The binder covers a mixed surface on a KTSC domain-containing protein from Agrobacterium: β-strands bearing aromatic, small and basic side chains, bordered by loops and a helical stretch with leucines and acidic residues.

The target sequence, which may be one domain of the protein: MIIKETDRFLKTEEEHEVYVIYWVDGVRHYYIIPKGFDGFSARRDRDNISVVDNRISKGFRLIRSSSGNDMLLHEALLEGDLLDRLLEPQDPEAVQEFKKKLELNDEKPALF

The starting nanobody (VHH): QVQLQESGGGLVQAGGSLRLSCAASGSGFRINKWGWYRQAPGKQRELVAHSEGPDRIRYADSVKGRFTISRDNAKNTVYLQMNSLKPEDTAVYYCNADVISGSLDLTDYWGQGTQVTVSS

Modelled complex:
Amino acid sequence: MIIKETDRFLKTEEEHEVYVIYWVDGVRHYYIIPKGFDGFSARRDRDNISVVDNRISKGFRLIRSSSGNDMLLHEALLEGDLLDRLLEPQDPEAVQEFKKKLELNDEKPALF
Amino acid sequence: QVQLQESGGGLVQAGGSLRLSCAASGSGFRINKWGWYRQAPGKQRELVAHSEGPDRIRYADSVKGRFTISRDNAKNTVYLQMNSLKPEDTAVYYCNADVISGSLDLTDYWGQGTQVTVSS
């Protein structure tokens, strides 16, 4: 899934690959890695956000969070503590590890 | 729980400088966005600066070129360097953080505010 974010103050448009979709109180949240970030950032679904590619890639899993909310996330985030490390400010190498796991998953043969 | 604590406010002469700090305490969280807001007596709270990372910084037009937001991720601290202060900058300044904690819950936290007074 790819979202487009429009910023009227910076006069920019950015596309972000979405790695987690999280529903809280009926509001969709997109978890992304913006340019220059060393972990996850979040975007609430609102007027400056549009979905420009609504396809969910293979490897995403629908699970329920410990708070009881639905989430859709890439399975690489379920390996070890990688999700927690992308949410913590002390682990700048987590993004590189995640990107390597994404590359390996893209090399797997398709299954039907 | 995340707590925000502001410091660095005070009385300063016009043309002077102040540096505000805001530290987030707690564990198991990530700051999604830092913000500085201000409220003058009888006015609504207004945005001064936002930072969503090194490349996503926004300022109110009234402070551009005079104020600089910066952050220290290792200390979970945001700063507001205020230069060339004017009497119109007199307000209570509030730190704001949009925080990802626990199981991906996104929550706004506010500091209690710090007074900045700029005398002519």

All structures and changes in binding described here come from computation, not experiment. Numbering is sequential along each chain rather than by an antibody scheme. Mutations are always in the binder, whose recognition loops are CDR1, CDR2 and CDR3.

## Variant 1: position 103

Ser103→Pro changes CDR3 of the starting design, which has no reliable pose from which to read contacts. The mutation is predicted to be harmless but no help, and is not kept. Proline restricts the backbone, yet the binder's placement stays uncertain.

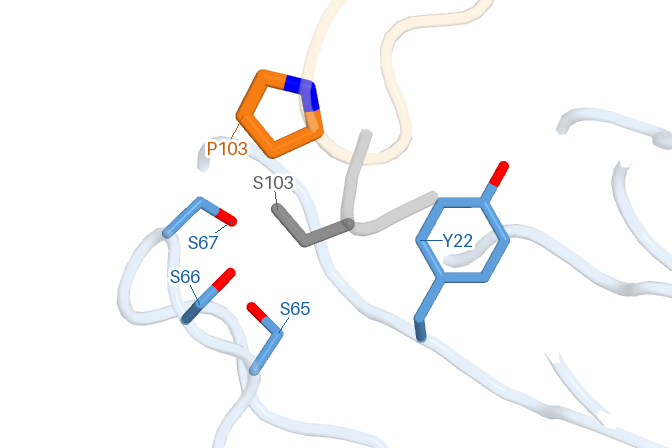
Ser103→Pro near target Tyr22 and Ser67, with the old side chain gray, the new one orange and target residues blue. Dashes in these pictures mark polar contacts in a single prediction; a bond that most other predictions lack is treated as absent in the text.

## Variant 2: position 102

Gly102→Arg alters the neighboring residue, whose contacts are equally undefined. This variant outperforms the start in silico and becomes the best design so far. The binder now adopts a definite pose, although Arg102 has no consistent partner. Contacts at this position do not explain the gain; losing a flexible glycine may steady the loop.

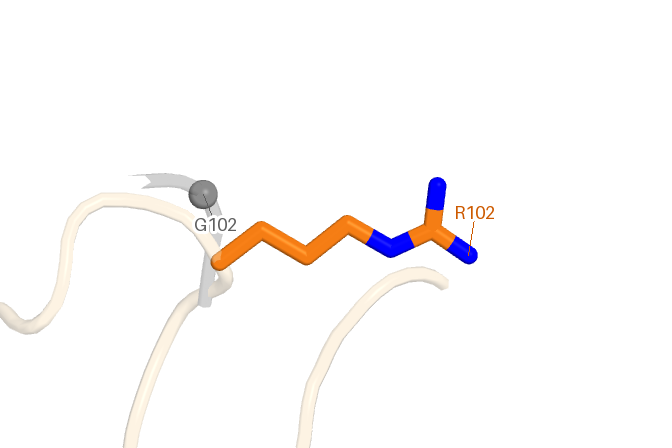
Gly102→Arg, with no target residue near enough to be drawn.

## Variant 3: position 105

Asp105→Phe replaces a CDR3 residue that grazes target Tyr22, Val24 and Tyr31. The calculation disfavors it, so Asp105 stays. The ring rests on target Val24 and His29, but binder Leu104 leaves target Tyr31 and Met71, and binder Asp98 loses its salt bridge to target Arg44. Accommodating the ring probably displaces more valuable contacts.

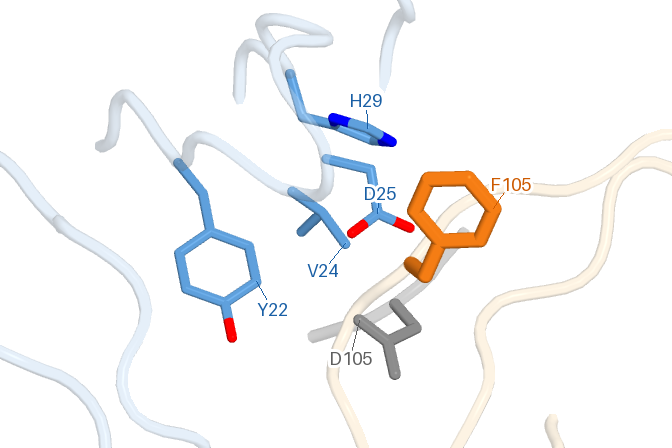
Asp105→Phe beside target Tyr22, Val24 and His29.

## Variant 4: positions 101, 103 and 104

Ser101→Leu, Ser103→Pro and Leu104→Trp come together. Ser101 has no stable contact, while Ser103 makes a backbone hydrogen bond to target Tyr22. Leu104 lies against target Tyr22, Tyr31, Met71 and Leu87, its backbone bonded to that Tyr31. The variant underperforms in silico and is dropped. No reliable pose remains, perhaps because the stiffer, bulkier loop fits poorly.

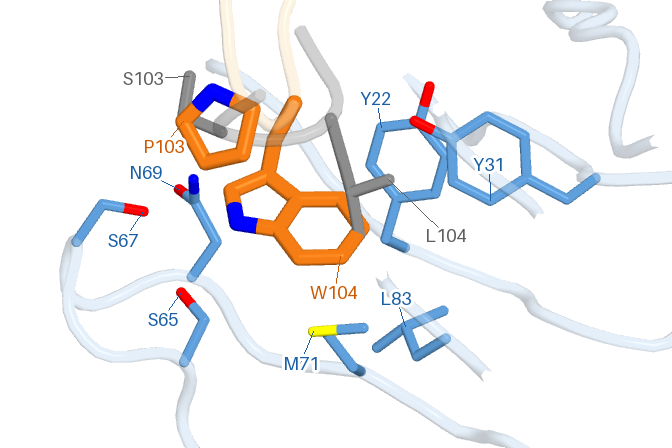
Leu104→Trp and Ser103→Pro near target Tyr22, Tyr31 and Met71.

## Variant 5: positions 98, 102 and 103

Asp98→Glu lengthens the partner of target Arg44, Arg102→Gly removes the unengaged arginine, and Ser103→Pro alters the backbone bonded to target Tyr22. The combination is predicted to be harmful and is set aside. The pose becomes uncertain, as it was with the original Gly102, though any of these mutations could contribute.

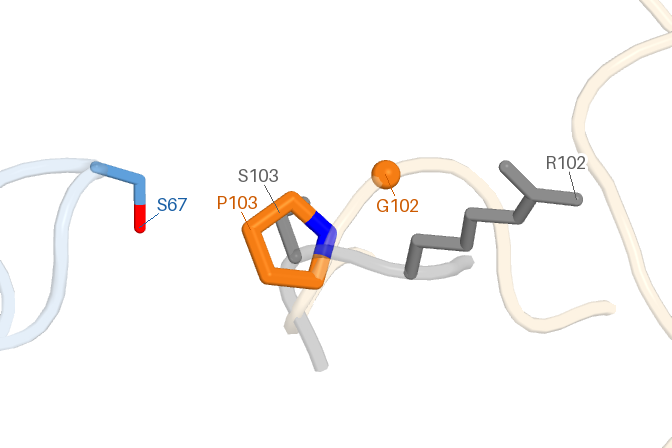
Ser103→Pro and Arg102→Gly near target Ser67.

## Variant 6: positions 30, 104 and 106

Arg30→Phe changes a CDR1 residue lying on target Leu87 and Glu88, and Leu104→Lys changes the one against the target's tyrosines and Met71. Leu106→Tyr replaces a residue touching target His29, Ala42 and Arg44, with a backbone hydrogen bond to the last. Disfavored by the calculation, the set is discarded. The binder cannot be placed reliably; burying lysine's charge in a largely nonpolar patch is one plausible cost.

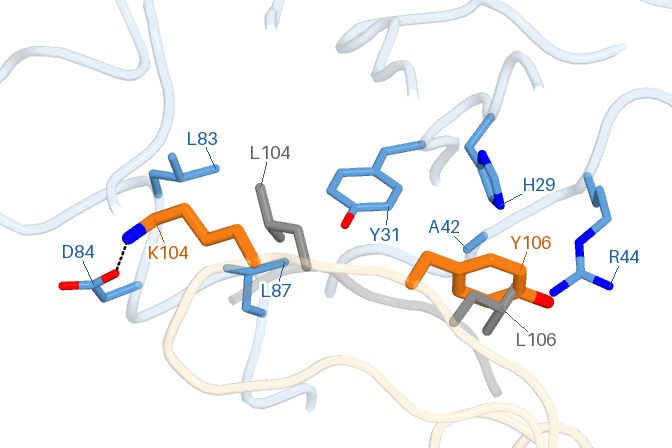
Leu104→Lys and Leu106→Tyr among target His29, Tyr31, Arg44 and Leu87.

## Variant 7: positions 29 and 31

Phe29→Tyr and Ile31→Val are conservative mutations at CDR1 positions with no lasting target contact. The pair is predicted to be helpful and is carried forward. Binder Tyr29 brushes target Leu87 and Pro89, while Val31 stays unengaged. The benefit may be indirect, since binder Arg102 now forms salt bridges with target Asp84 and Glu88.

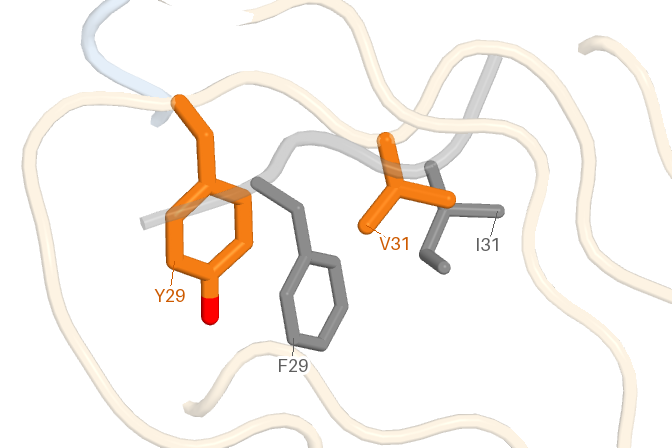
Phe29→Tyr and Ile31→Val, with no target residue within drawing range.

## Variant 8: positions 28, 32 and 55

The mutations are Gly28→Ser, Asn32→Phe and Asp55→Glu. Gly28 skims target Glu88, and Asp55, in CDR2, skims target Leu10 and Lys35. Asn32 hydrogen-bonds to target Ser41 and the Ala42 backbone. This variant underperforms in silico and is not retained.

Phe32 packs against target Phe37, Ser41 and Ala42, Glu55 pairs with target Lys35, and Ser28 finds no steady partner. Meanwhile binder Pro54 leaves target Phe37, and binder Arg56 loses a salt bridge to target Asp7. These mixed changes offer no clear explanation.

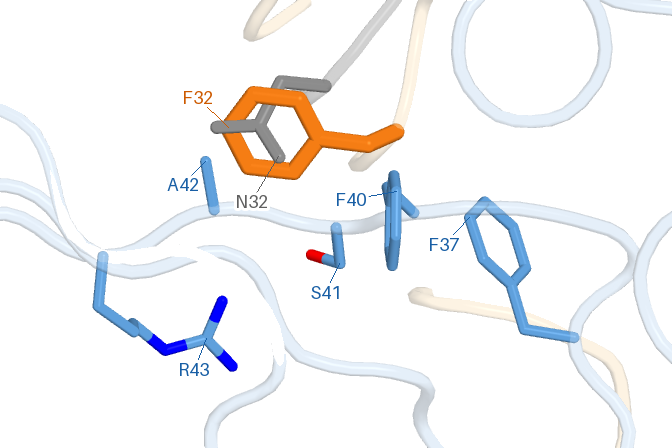
Asn32→Phe beside target Phe37, Ser41 and Ala42.

## Variant 9: positions 32, 55 and 104

Asn32→Phe and Asp55→Glu recur, from the same starting contacts, now with Leu104→His. The leucine sits among target Val20, Tyr22, Tyr31, Met71, Leu83 and Leu87. The calculation favors this combination, making it the best design so far.

The pose shifts. His104 stays against target Tyr22, Tyr31 and Met71, hydrogen-bonding to Tyr31 and, through its backbone, to Tyr22. Phe32 and Glu55 behave much as in variant 8. That points to histidine, whose polar ring suits tyrosine neighbors, although the absence of Gly28→Ser also distinguishes the two variants.

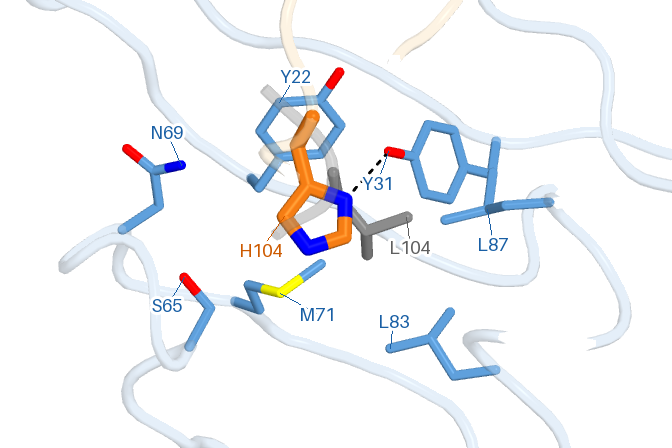
Leu104→His among target Tyr22, Tyr31 and Met71.

## Variant 10: positions 32 and 54

Phe32→Ile replaces the ring on target Phe37, Ser41 and Ala42, and Pro54→Thr replaces the residue on target Gly36. The pair is predicted to be harmless, without real gain, and is not adopted. Ile32 covers the same residues, Thr54 only grazes target Gly36, and binder Glu52 reaches target Phe37. Position 32 apparently need not be aromatic.

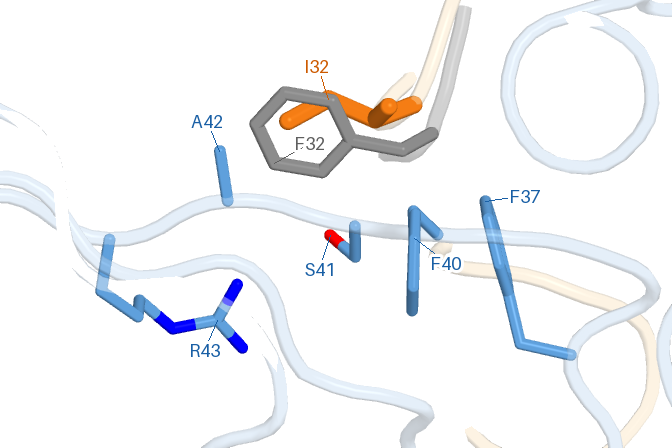
Phe32→Ile beside target Phe37, Ser41 and Ala42.

## Variant 11: positions 53, 56 and 100

Gly53→Val enlarges a residue just touching target Phe37. Arg56→Gln neutralizes one that pairs with target Glu14 and rests on Pro34, near the like-charged Arg43. Ile100→Ala trims one packed against target Tyr31, Ala42 and Leu87. The variant underperforms badly in silico and is rejected. No dependable pose survives; crowding, a lost salt bridge and lost packing are all possible causes.

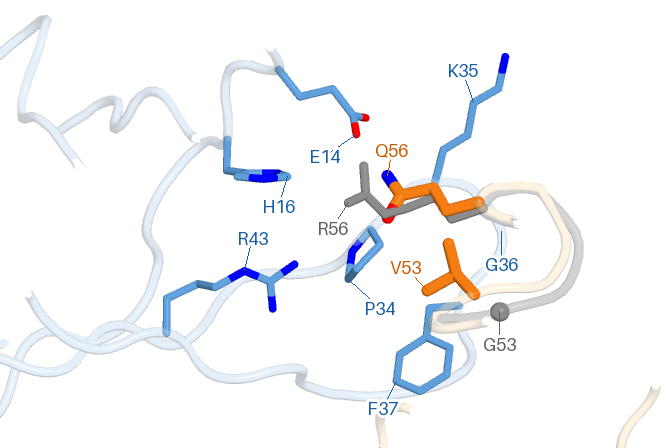
Arg56→Gln and Gly53→Val, laid onto the earlier design's pose, near target Glu14, Pro34 and Phe37.

## Variant 12: positions 32, 103 and 104

Phe32→Asn reverts the residue on target Phe37, Ser103→Leu changes one brushing target Ser67 and Asn69, and His104→Trp enlarges the partner of the target's tyrosines. The calculation strongly disfavors the set, and none is kept.

Asn32 recovers its hydrogen bonds and Leu103 makes only glancing contact. Trp104 reaches target Val20, Leu83 and Leu87, but bonds to target Tyr31 only through its backbone. Binder Glu55 loses target Lys35, and binder Leu106 loses its hydrogen bond to target Arg44. The added packing seems not to repay these polar losses.

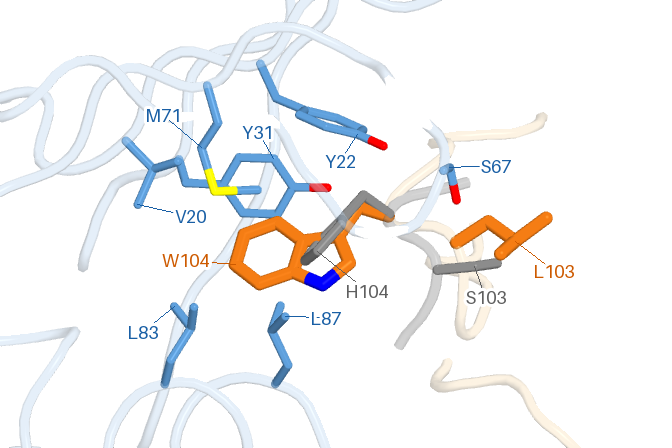
His104→Trp and Ser103→Leu near target Tyr22, Tyr31 and Ser67.

## Variant 13: positions 28, 32 and 57

Gly28→Ser and Ile57→Thr affect residues without stable contacts, while Phe32→Pro replaces the ring on target Phe37, Ser41 and Ala42. The variant outperforms the best design so far in silico and takes its place.

Pro32 still touches target Phe37 and Ser41; Ser28 and Thr57 remain unengaged. Binder Tyr29 now hydrogen-bonds to target Asp84 and lies on Leu87 and Glu88, although binder Arg30 gives up a hydrogen bond and binder Leu106 some packing. Proline may hold CDR1 in a useful shape, but its effect is not isolated.

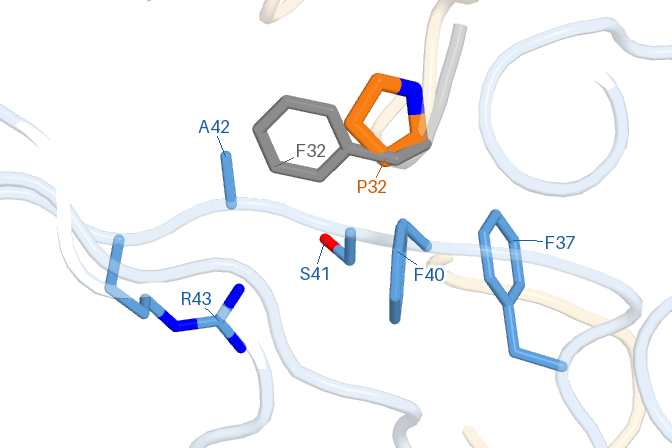
Phe32→Pro beside target Phe37 and Ser41.

## Variant 14: positions 29, 53 and 104

Tyr29→Phe removes the hydroxyl from the partner of target Asp84, Gly53→Ser enlarges the residue skimming target Phe37, and His104→Leu replaces the ring bonded to target Tyr31. Together they are predicted to be very harmful and are dropped. The pose is no longer defined. Lost hydrogen bonds may contribute, but Phe29 and Leu104 allowed a pose earlier, so suspicion also falls on Ser53.

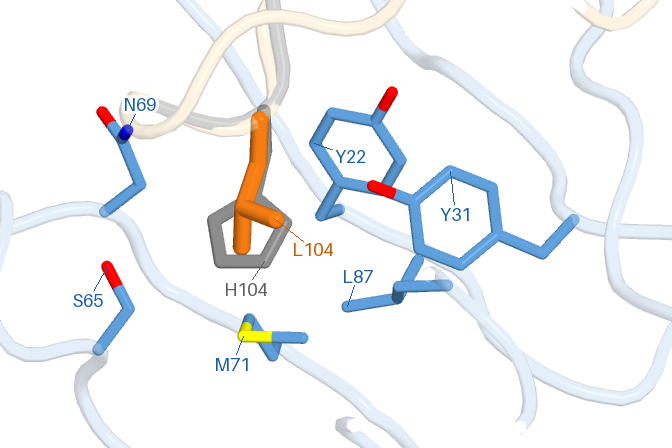
His104→Leu among target Tyr22, Tyr31 and Met71.

## Variant 15: positions 30, 56 and 106

Here Arg30→Ser joins Arg56→Thr and Leu106→Tyr. By now Arg30 lies across target Phe37, Leu87 and Pro89, pairs with Asp38, and hydrogen-bonds to the target backbone at Leu86 and Leu87. Arg56 pairs with target Glu14, and Leu106 contacts target Ala42, Arg43 and Arg44. The variant underperforms by a wide margin in silico and is discarded. It has no trustworthy pose, plausibly because every recognition loop loses an anchor at once.

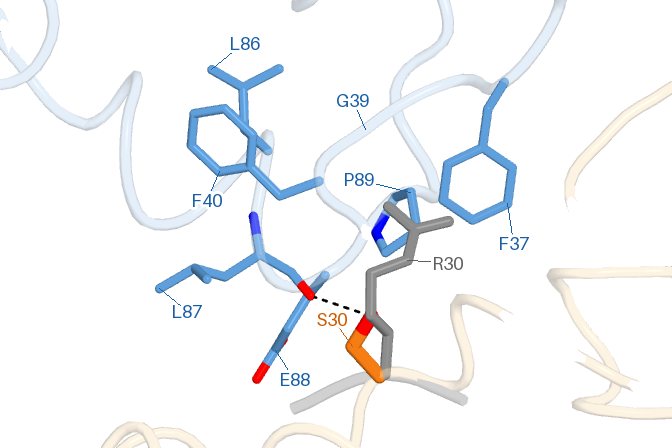
Arg30→Ser near target Phe37, Leu86, Leu87 and Pro89.

## Variant 16: positions 33, 56 and 58

Lys33→Phe, Arg56→Tyr and Arg58→Phe exchange basic residues for aromatics. Lys33 and Arg56 sit near the positive charge of target Arg43, Arg56 also pairs with target Glu14, and Arg58 grazes target Leu10. Strongly disfavored by the calculation, these mutations are left behind. The binder has no settled placement. Any relief of repulsion is probably outweighed by the added bulk or the missing salt bridge.

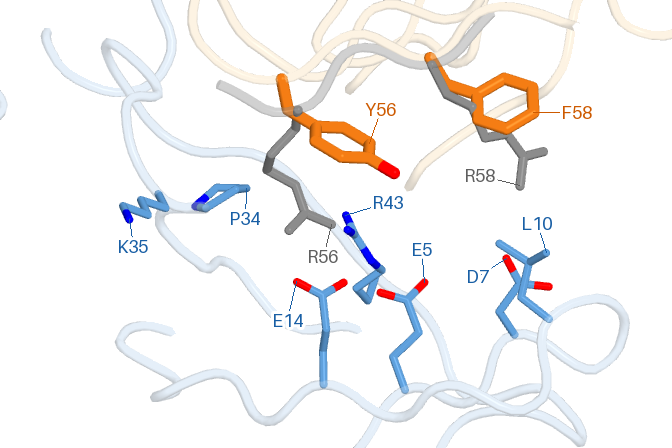
Arg56→Tyr and Arg58→Phe, laid onto the earlier design's pose, near target Leu10, Glu14 and Arg43.

## Variant 17: positions 29, 52 and 105

Tyr29→Ile replaces the partner of target Asp84, and Asp105→Asn neutralizes the residue on target Val24. Glu52→Asp shortens a side chain that touches target Pro34 and Phe37 and bonds to Ser41 and Arg43. The set is predicted to be very harmful and is not kept.

Asp52 retains the polar bonds but loses the packing, Ile29 disengages, and Asn105 only brushes target Val24. Binder Arg30 and Asn73 also lose contacts, suggesting that the interface loosens beyond the mutated sites.

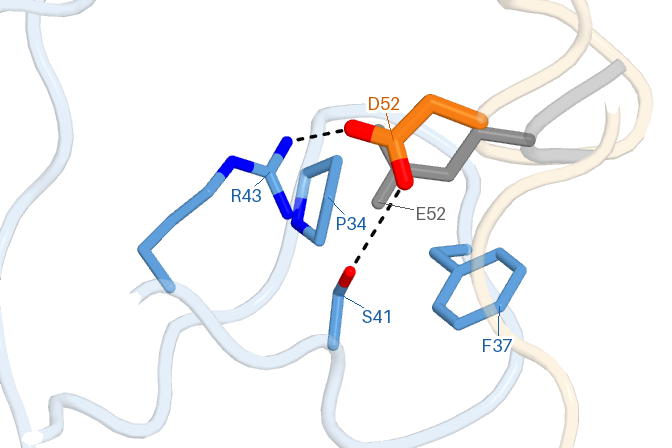
Glu52→Asp among target Pro34, Phe37, Ser41 and Arg43.

## Variant 18: positions 29 and 30

Tyr29→His and Arg30→Tyr change the CDR1 residues bonded to target Asp84 and Asp38, respectively. The pair underperforms in silico and is set aside. Binder His29 holds no steady contact, while Tyr30 packs against target Phe40 and Leu87 and bonds to the Phe40 backbone. Arg30's salt bridge is gone, as is that between binder Arg102 and target Glu88, so poorer charge pairing is a likely cost.

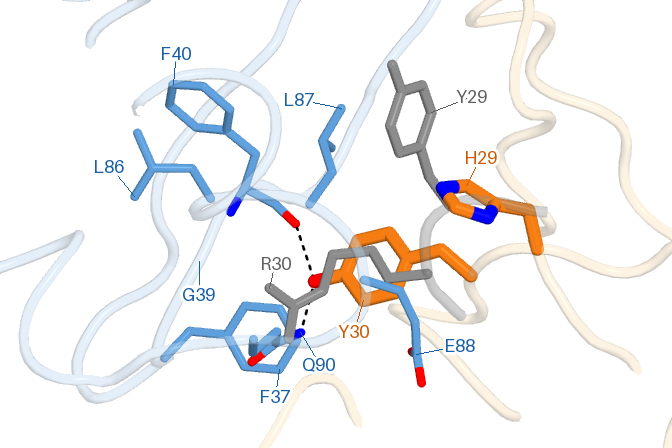
Arg30→Tyr and Tyr29→His near target Phe37, Phe40, Leu87 and Glu88.

## Variant 19: position 104

His104→Trp alone replaces the residue that hydrogen-bonds to target Tyr22 and Tyr31 and touches Met71. The calculation strongly disfavors it, and histidine stays.

Tryptophan spreads onto target Val20, Phe40, Leu83 and Leu87, but the side-chain hydrogen bond to target Tyr31 gives way to a backbone one. In CDR1, binder Tyr29 and Arg30 lose hydrogen bonds to target Asp84 and Leu86. The larger ring appears to gain packing by disturbing polar contacts across the interface.

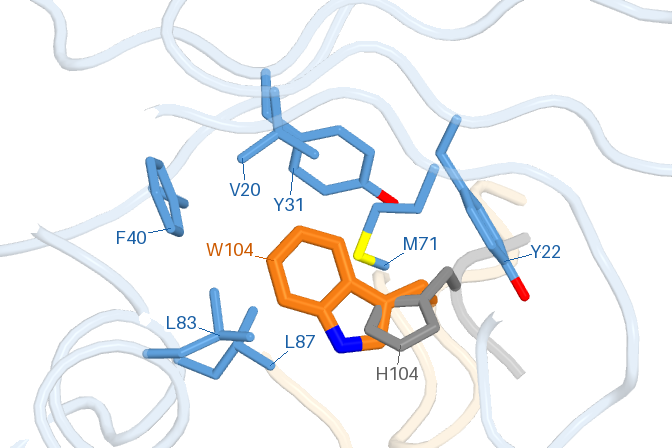
His104→Trp among target Tyr22, Tyr31, Phe40 and Leu87.

## What this target wants

The best design overall is variant 13, which far outperforms the start in silico and has a confidently predicted interface. It carries Gly28→Ser, Phe29→Tyr, Ile31→Val, Asn32→Pro, Asp55→Glu, Ile57→Thr, Gly102→Arg and Leu104→His.

Its sequence: QVQLQESGGGLVQAGGSLRLSCAASGSSYRVPKWGWYRQAPGKQRELVAHSEGPERTRYADSVKGRFTISRDNAKNTVYLQMNSLKPEDTAVYYCNADVISRSHDLTDYWGQGTQVTVSS

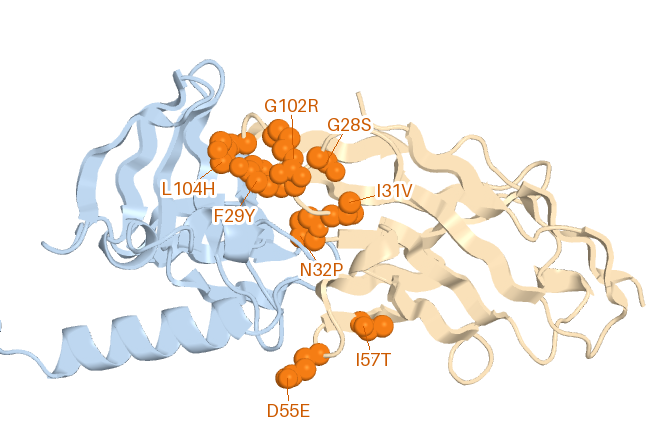
The final complex, with the target pale blue, the binder pale orange and side chains that differ from the start as orange spheres.

In CDR3, the predictions favor a compact, hydrogen-bonding histidine at 104 against target Tyr22, Tyr31 and Met71. Aliphatic Ile100 and Leu106 flank it, covering target Ala42, while arginine at 102 reaches target Glu88.

In CDR1, they favor tyrosine at 29 for target Asp84, arginine at 30 for target Asp38 and the nearby backbone, and a nonpolar residue such as proline at 32 against target Phe37. Binder Asn73, in the framework, also bonds to target Asp38. In CDR2, they favor long, complementary charged side chains: binder Glu52, Glu55 and Arg56 opposite target Arg43, Lys35 and Glu14, respectively. Most of these preferences are inferred from grouped mutations.

The predictions argue most directly against tryptophan at 104 and phenylalanine at 105. Less certainly, they discourage enlarging binder Gly53 or replacing binder Tyr29, Arg30 or Arg56. On this surface, they favor preserving the hydrogen bonds and salt bridges of all the loops over adding hydrophobic bulk to any one.